Interviewer: A phenylalanine sits on a helix at this site, its ring surrounded by charged neighbours. It belongs to a nucleotidyl transferase of the AbiEii/AbiGii toxin family from Corallococcus exercitus, and the binder is a nanobody.

Target, possibly a single domain: MIAAEKLRALCQQMDEYEQRKNPASRARDFYDLHACIRYARVDLTEHRALMEGIFASKDVPLGLLRLLPEERHREFHRRSWSAVEAAVTGEVLEPFDFYFDFVCAEVARLQAAGMV

Starting nanobody: QVQLVESGGGLVQAGGSLRLSCAASGRTSGIYAMGWFRQAQGKEREFVATIITSDGFTYYTNSVKGRFTISRDDATNTVYLQMNSLKPEDTAIYYCAALVKTYTSDGNGYVFDNYWGQGTQVTVSS

In silico complex, binder last:
């Protein structure tokens, strides 16, 4: 599940992840998560056990997703958006905030479904 | 800050249809998305459908695809769930949800909060 792996990777950049090493801005993951959910129509609420397994494989508490929408993460991950703009040529991109907000809405949906 | 009122639930025979409505009022300018969740007796609440206000993108859980349609009246902040070909397993309390962007007090960002209606019962008899 690529979408679940990207959510885990975003949580691994947080101060709250105990095994964190060399945190990196990952603006591209927000763009990719949008594509997974919007175009591949992935519904993560139907995959609780898979989400739990993917997060557990790297000792990432699933509950860290609750923190992802905080503004500190928006600003941290915005830092690499220019690289995404350079790499994704020939396509009309939305601003980074569009993709970040979409992922926040996905987290809110997971919370509403009792998963996080 | 945002109030949601559902209507349209009731008792219907299998194969029938219902249309749920959800009117949003209050501070509606920050609504990012609206949608429906449902909770059957003894089960956890599950996602049904969502619509994003900016571009009308819709998303459905697999069990309702092709049978349920979510739509929104842009002028009134009202969302609808047209439920066709209803099955006994669709029996649940249906909750309207609104996801609202709220700017932080320092003005430098915002948070997302879910708001919920009181729910409307849908019962599908065999």
């Amino acid at each position: 599940m690529i979408a679940a792996e990207k959510l885990r990777a975003l949580c691994q950049q947080m101060d709250e992840y105990e095994q964190r090493k060399n945190p990196a801005s990952r603006a591209r993951d927000f763009y990719d998560l949008h594509a997974c959910i919007r175009y591949a129509r992935v519904d993560l609420t139907e995959h609780r056990a898979l989400m739990e397994g993917i997060f557990a494989s790297k000792d990432v508490p699933l509950g860290l997703l609750r923190l992802l929408p905080e503004e500190r993460h928006r600003e941290f991950h915005r830092r690499s958006w220019s690289a995404v703009e350079a790499a994704v040529t020939g396509e009309v991109l939305e601003p980074f905030d569009f993709y970040f907000d979409f992922v926040c809405a996905e987290v809110a949906r997971l919370q509403a479904a009792g998963m996080v | 800050q945002v109030q949601l009122v559902e209507s349209g639930g009731g008792l219907v025979q299998a194969g029938g249809s219902l249309r749920l409505s959800c009117a949003a009022s209050g501070r509606t300018s920050g609504i990012y998305a609206m949608g429906w969740f449902r909770q059957a007796q003894g089960k956890e609440r599950e996602f049904v459908a969502t619509i994003i206000t900016s571009d009308g993108f819709t998303y459905y859980t697999n069990s309702v695809k092709g049978r349920f349609t979510i739509s929104r009246d842009d002028a009134t902040n009202t969302v609808y769930l047209q439920m066709n070909s209803l099955k006994p397993e669709d029996t649940a309390i249906y909750y309207c949800a609104a996801l609202v962007k709220t700017y932080t007090s320092d003005g430098n960002g915002y948070v997302f909060d879910n708001y919920w209606g009181q729910g409307t019962q849908v019962t599908v008899s065999s």

How should we read what follows?

Designer: Every structure and outcome is computed, and none has been tested experimentally. Numbering runs sequentially along each chain, without an antibody scheme. Mutations are always in the nanobody, and each variant is compared with the reference, the best design so far.

Interviewer: What happens with p.Phe57Met and p.Leu99Arg?

Designer: The pair is strongly disfavored by the calculation. In CDR2, Phe57 lies against target Arg38, while Leu99 in CDR3 covers target Ala105 and Ala108. The variant docks differently: Met57 has no lasting partner, and Arg99 hydrogen-bonds to target Thr89 and the backbone of Glu85 and Val88. A long, charged side chain probably suits the alanine patch poorly, though either mutation could cause the move.

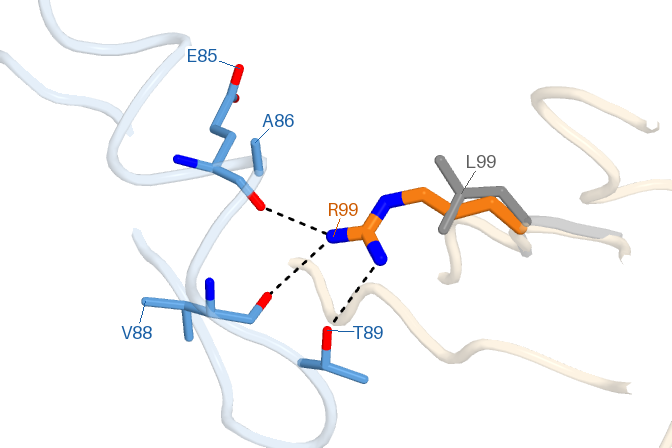
The p.Leu99Arg mutation near target Glu85, Val88 and Thr89, with the old binder overlaid on the new pose, the old side chain gray, the new orange and the target blue. Dashes in these pictures mark polar contacts in a single prediction; only those that persist from model to model count as bonds in the text.

Interviewer: And p.Thr53Val with p.Asn108Arg?

Designer: The score is essentially unchanged, so the reference stays. Position 53 has no steady contact either way, and position 108 only grazes target Glu71, forming no salt bridge even as arginine. The binder's Thr58 backbone does gain a hydrogen bond to target Arg41.

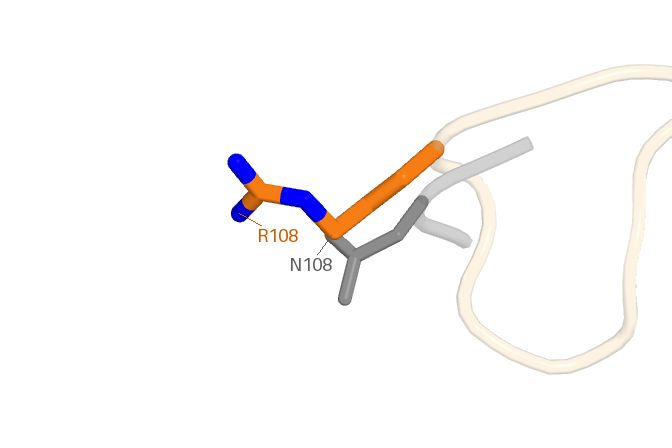
The p.Asn108Arg mutation, with no target residue close enough to draw.

Interviewer: What about p.Tyr32Ala with p.Phe57Arg?

Designer: This variant is predicted to bind far worse, and it has no reliable pose. Alanine removes the CDR1 ring resting on target Asp101 and Ala105. Arginine would put positive charge beside target Arg38, so both are plausible causes.

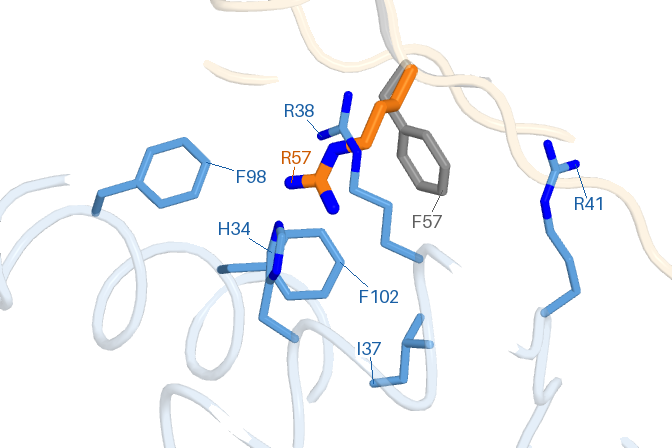
The p.Phe57Arg mutation overlaid on the earlier pose, near target Ile37, Arg38, Arg41 and Phe102.

Interviewer: Suppose p.Phe57Arg comes with p.Ile52Thr instead?

Designer: That is far inferior by the score too, and the placement is uncertain. The binder's Ile52 packs against target Phe102, the ring you mentioned. Threonine is smaller and more polar, so this pair probably weakens neighbouring nonpolar contacts.

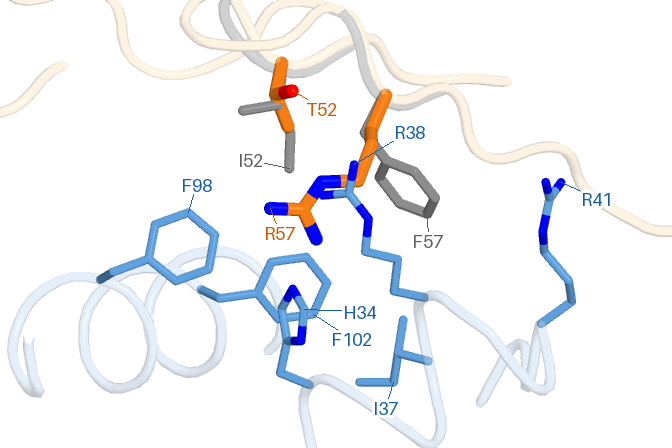
The p.Phe57Arg and p.Ile52Thr mutations overlaid on the earlier pose, near target Arg38 and Phe102.

Interviewer: How do p.Tyr32Phe and p.Tyr110Trp fare?

Designer: They are computed to be very unfavorable, with no dependable docking. In CDR3, Tyr110 packs against and hydrogen-bonds to target Arg74 and Asp101, and its backbone bonds to Glu71. Both mutations keep a ring but remove a hydroxyl, and tryptophan adds bulk. Which matters is unresolved.

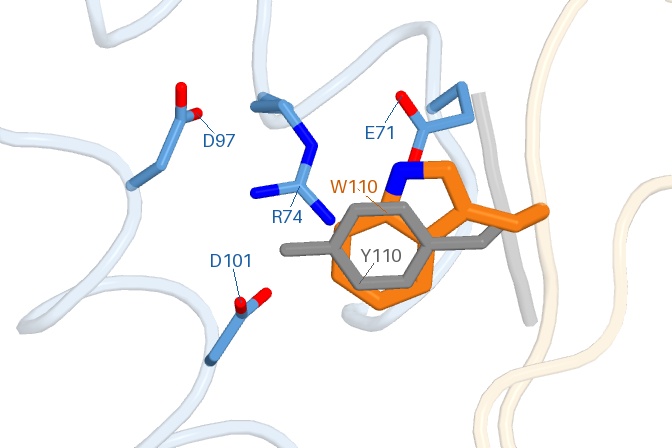
The p.Tyr110Trp mutation near target Glu71, Arg74 and Asp101.

Interviewer: What of p.Tyr32Lys with p.Tyr59Ser?

Designer: Predicted binding is much worse, and no convincing pose emerges. Besides losing the ring at 32, the binder loses Tyr59, which lies against target Arg41, Asp43 and Arg109 and hydrogen-bonds to the backbone of Val42 and Asp43. Serine may be too short to reach across that space.

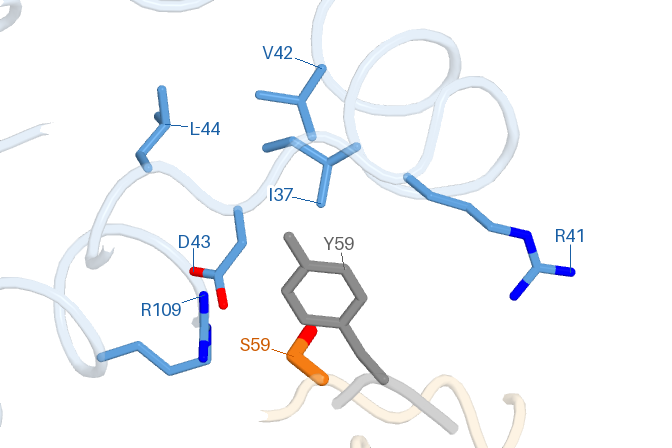
The p.Tyr59Ser mutation near target Arg41, Val42, Asp43 and Arg109.

Interviewer: And p.Asn108Tyr with p.Phe112Tyr?

Designer: The calculation heavily disfavors them and cannot place the binder confidently. Its Phe112 sits on target Asp101 and Cys104, where an added hydroxyl might be hard to bury. Position 108 is peripheral, but a ring there could disturb CDR3.

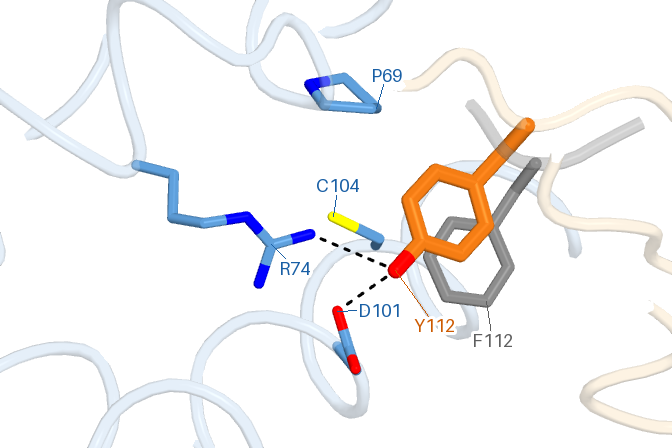
The p.Phe112Tyr mutation near target Pro69, Arg74, Asp101 and Cys104.

Interviewer: What does p.Tyr110Gln with p.Phe112Leu do?

Designer: It is greatly inferior by the score, again without a trustworthy pose. Both CDR3 rings over target Asp101 disappear together. Leucine stays hydrophobic but may not fill the space that phenylalanine does.

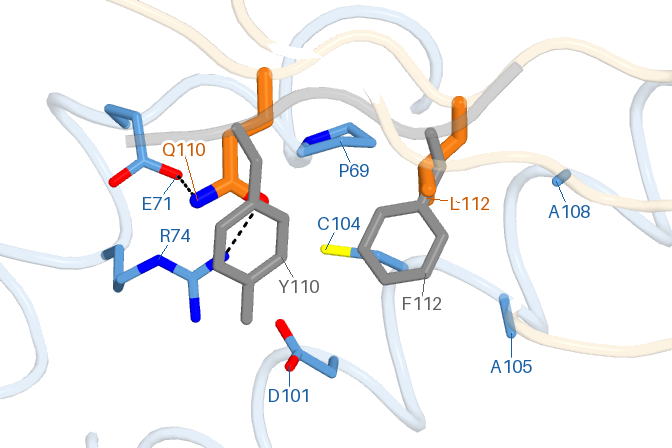
The p.Tyr110Gln and p.Phe112Leu mutations near target Arg74, Asp101 and Cys104.

Interviewer: How about p.Thr53Val with p.Val111Ile?

Designer: This variant is favored by the calculation and becomes the reference. Neither position touches the target steadily before or after, so the contacts leave the gain unexplained. Val53 also appears in the earlier neutral pair, which hints at Ile111 without isolating it.

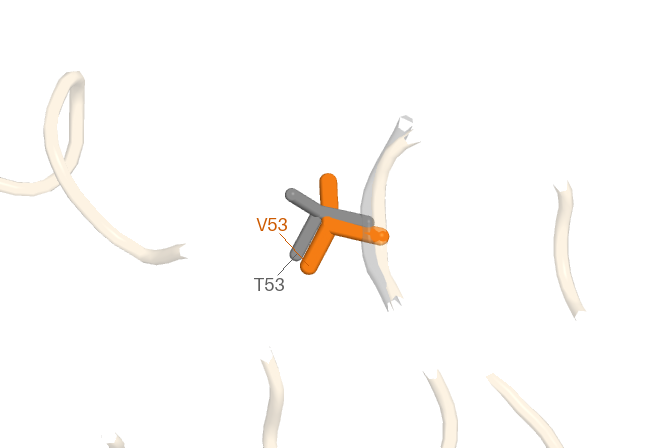
The p.Thr53Val mutation, with no target residue within drawing range.

Interviewer: And p.Tyr103Arg alone?

Designer: It is predicted to bind better and is carried forward. This CDR3 position has no stable target contact with either side chain. Elsewhere, the binder's Phe37 now meets target Arg109, and its Tyr59 meets target Ile37. The benefit seems indirect, perhaps through a shift in the loop.

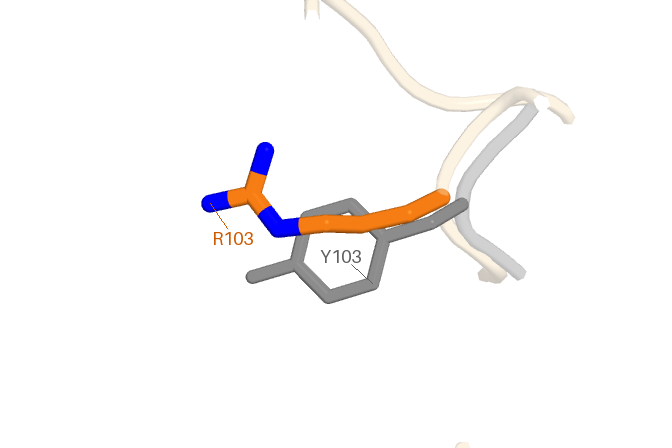
The p.Tyr103Arg mutation, with no target residue near enough to show.

Interviewer: On that reference, what about p.Tyr32Asn with p.Phe57Gln?

Designer: They are computed to be highly unfavorable, leaving the pose in doubt. By now Phe57 spans target Arg38, Arg41 and Phe102, while Tyr32 still covers Asp101 and Ala105. Amides probably cannot replace those broad, flat surfaces.

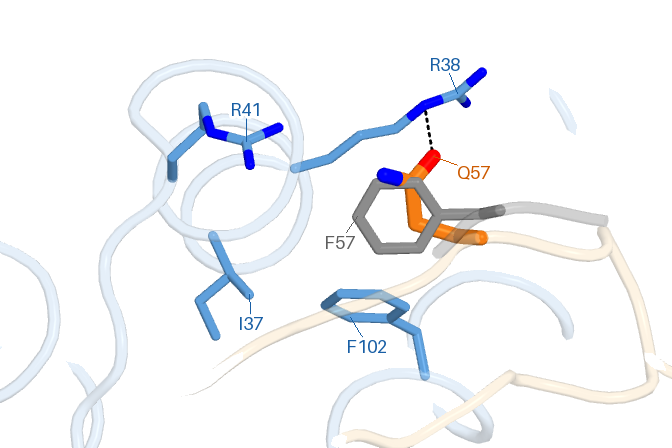
The p.Phe57Gln mutation near target Ile37, Arg38, Arg41 and Phe102.

Interviewer: And p.Tyr32Asp with p.Phe57Leu?

Designer: The calculation strongly disfavors this pair as well, finding no secure placement. Aspartate may be repelled by target Asp101. Leucine keeps position 57 nonpolar but lacks an aromatic face to offer the target's arginines.

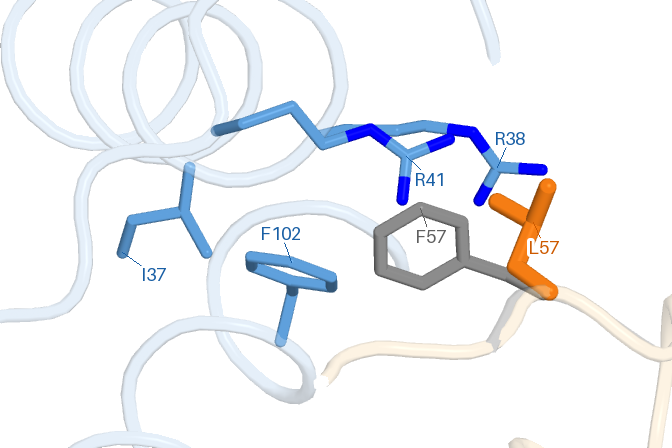
The p.Phe57Leu mutation overlaid on the earlier pose, near target Arg38, Arg41 and Phe102.

Interviewer: What follows from p.Asp55Trp with p.Phe57Met?

Designer: Far worse binding is predicted, with no credible pose. The binder's Asp55 forms a salt bridge with target Arg38, which tryptophan cannot make. With the ring at 57 gone too, that arginine loses both its charge partner and its packing partner.

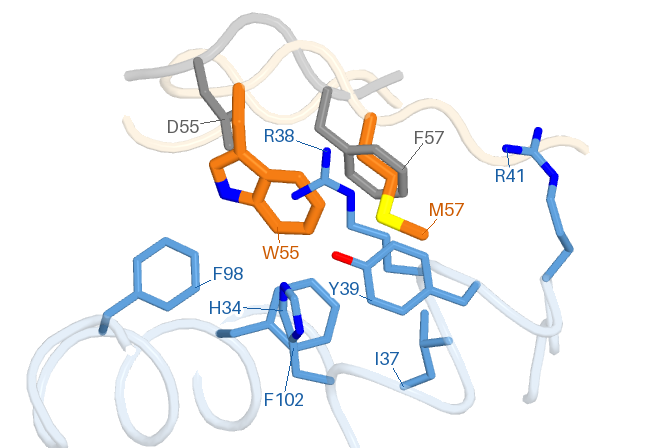
The p.Phe57Met and p.Asp55Trp mutations near target Arg38, Arg41 and Phe102.

Interviewer: What about p.Tyr59Gln with p.Tyr110Lys?

Designer: This variant is superior by the score and becomes the reference. Gln59 gives up tyrosine's packing and its bonds to the target's Val42 and Asp43 backbone. It keeps a hydrogen bond to target Arg109 and adds one to Glu106, as suits an amide that can both accept and donate.

In the previous reference, Tyr110 only brushes target Glu71 and Arg74, so it may have little left to lose. Lys110 merely skims target Pro69, Glu70 and Glu71. Nearby, the binder's Gly109 and Ile111 gain backbone-to-backbone bonds with target Glu71 and Pro69, respectively, and its Phe57 reaches target Ile37. Binder Phe37 leaves target Arg109, and binder Asn62 loses a hydrogen bond to target Glu46. Neither mutation can take sole credit.

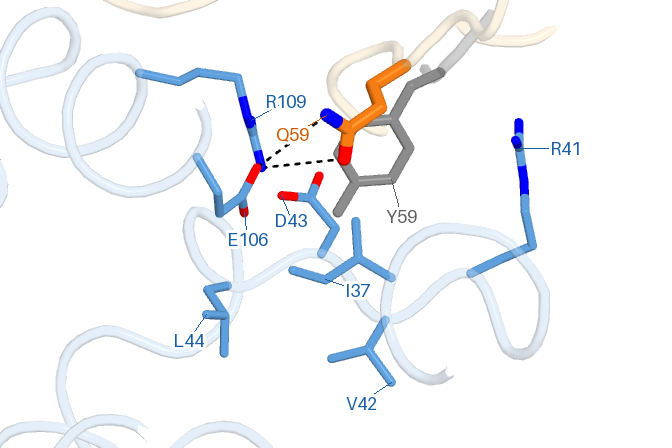
The p.Tyr59Gln mutation near target Val42, Asp43, Glu106 and Arg109.

Interviewer: And p.Thr50Leu with p.Leu99Ile?

Designer: The calculation rates it about level, so neither is kept. Position 50 hardly reaches target Arg109 either way. Ile99 packs on target Ala108 and Arg109, where leucine covers Ala105 and Ala108. The binder's Asn114 gains a bond to the Ala108 backbone while its Gln59 loses those to Glu106 and Arg109, so the changes may cancel.

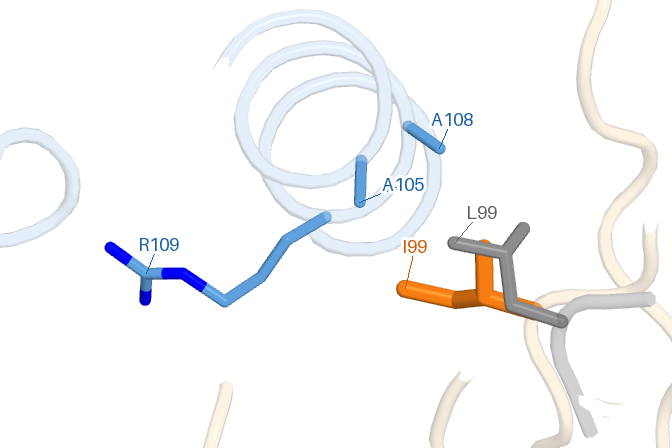
The p.Leu99Ile mutation near target Ala105, Ala108 and Arg109.

Interviewer: Which design comes out best overall?

Designer: The one carrying p.Thr53Val, p.Tyr59Gln, p.Tyr103Arg, p.Tyr110Lys and p.Val111Ile. It is predicted to bind far better than the start, with a confidently modelled interface.

Its sequence: QVQLVESGGGLVQAGGSLRLSCAASGRTSGIYAMGWFRQAQGKEREFVATIIVSDGFTQYTNSVKGRFTISRDDATNTVYLQMNSLKPEDTAIYYCAALVKTRTSDGNGKIFDNYWGQGTQVTVSS

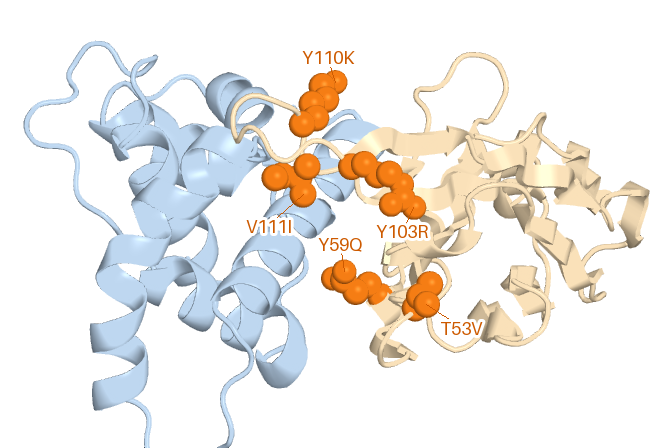
The whole final complex, with the target pale blue, the binder pale orange and the changed side chains as orange spheres.

Interviewer: So what does this target want from a binder?

Designer: The predictions favor nonpolar cover for its helices: binder Phe57 and Ile52 around target Phe102, Tyr32 and Phe112 over Asp101 and Ala105, and leucine or isoleucine at 99 over Ala108. Framework Phe37 and Trp116 cover target Ala112, and Phe47 meets Arg109, though these are never varied.

The favored design pairs charges at the edges, binder Asp55 with target Arg38 and binder Lys101 with target Asp101, while Gln59 bridges target Glu106 and Arg109. Its CDR3 backbone bonds to target Pro69, Glu71 and Arg72, with Ile111 tucked against Pro69, Phe100 and Cys104.

The predictions argue against replacing the rings at 32, 57 and 112. Every variant that does so is strongly disfavored, although each also carries a second mutation.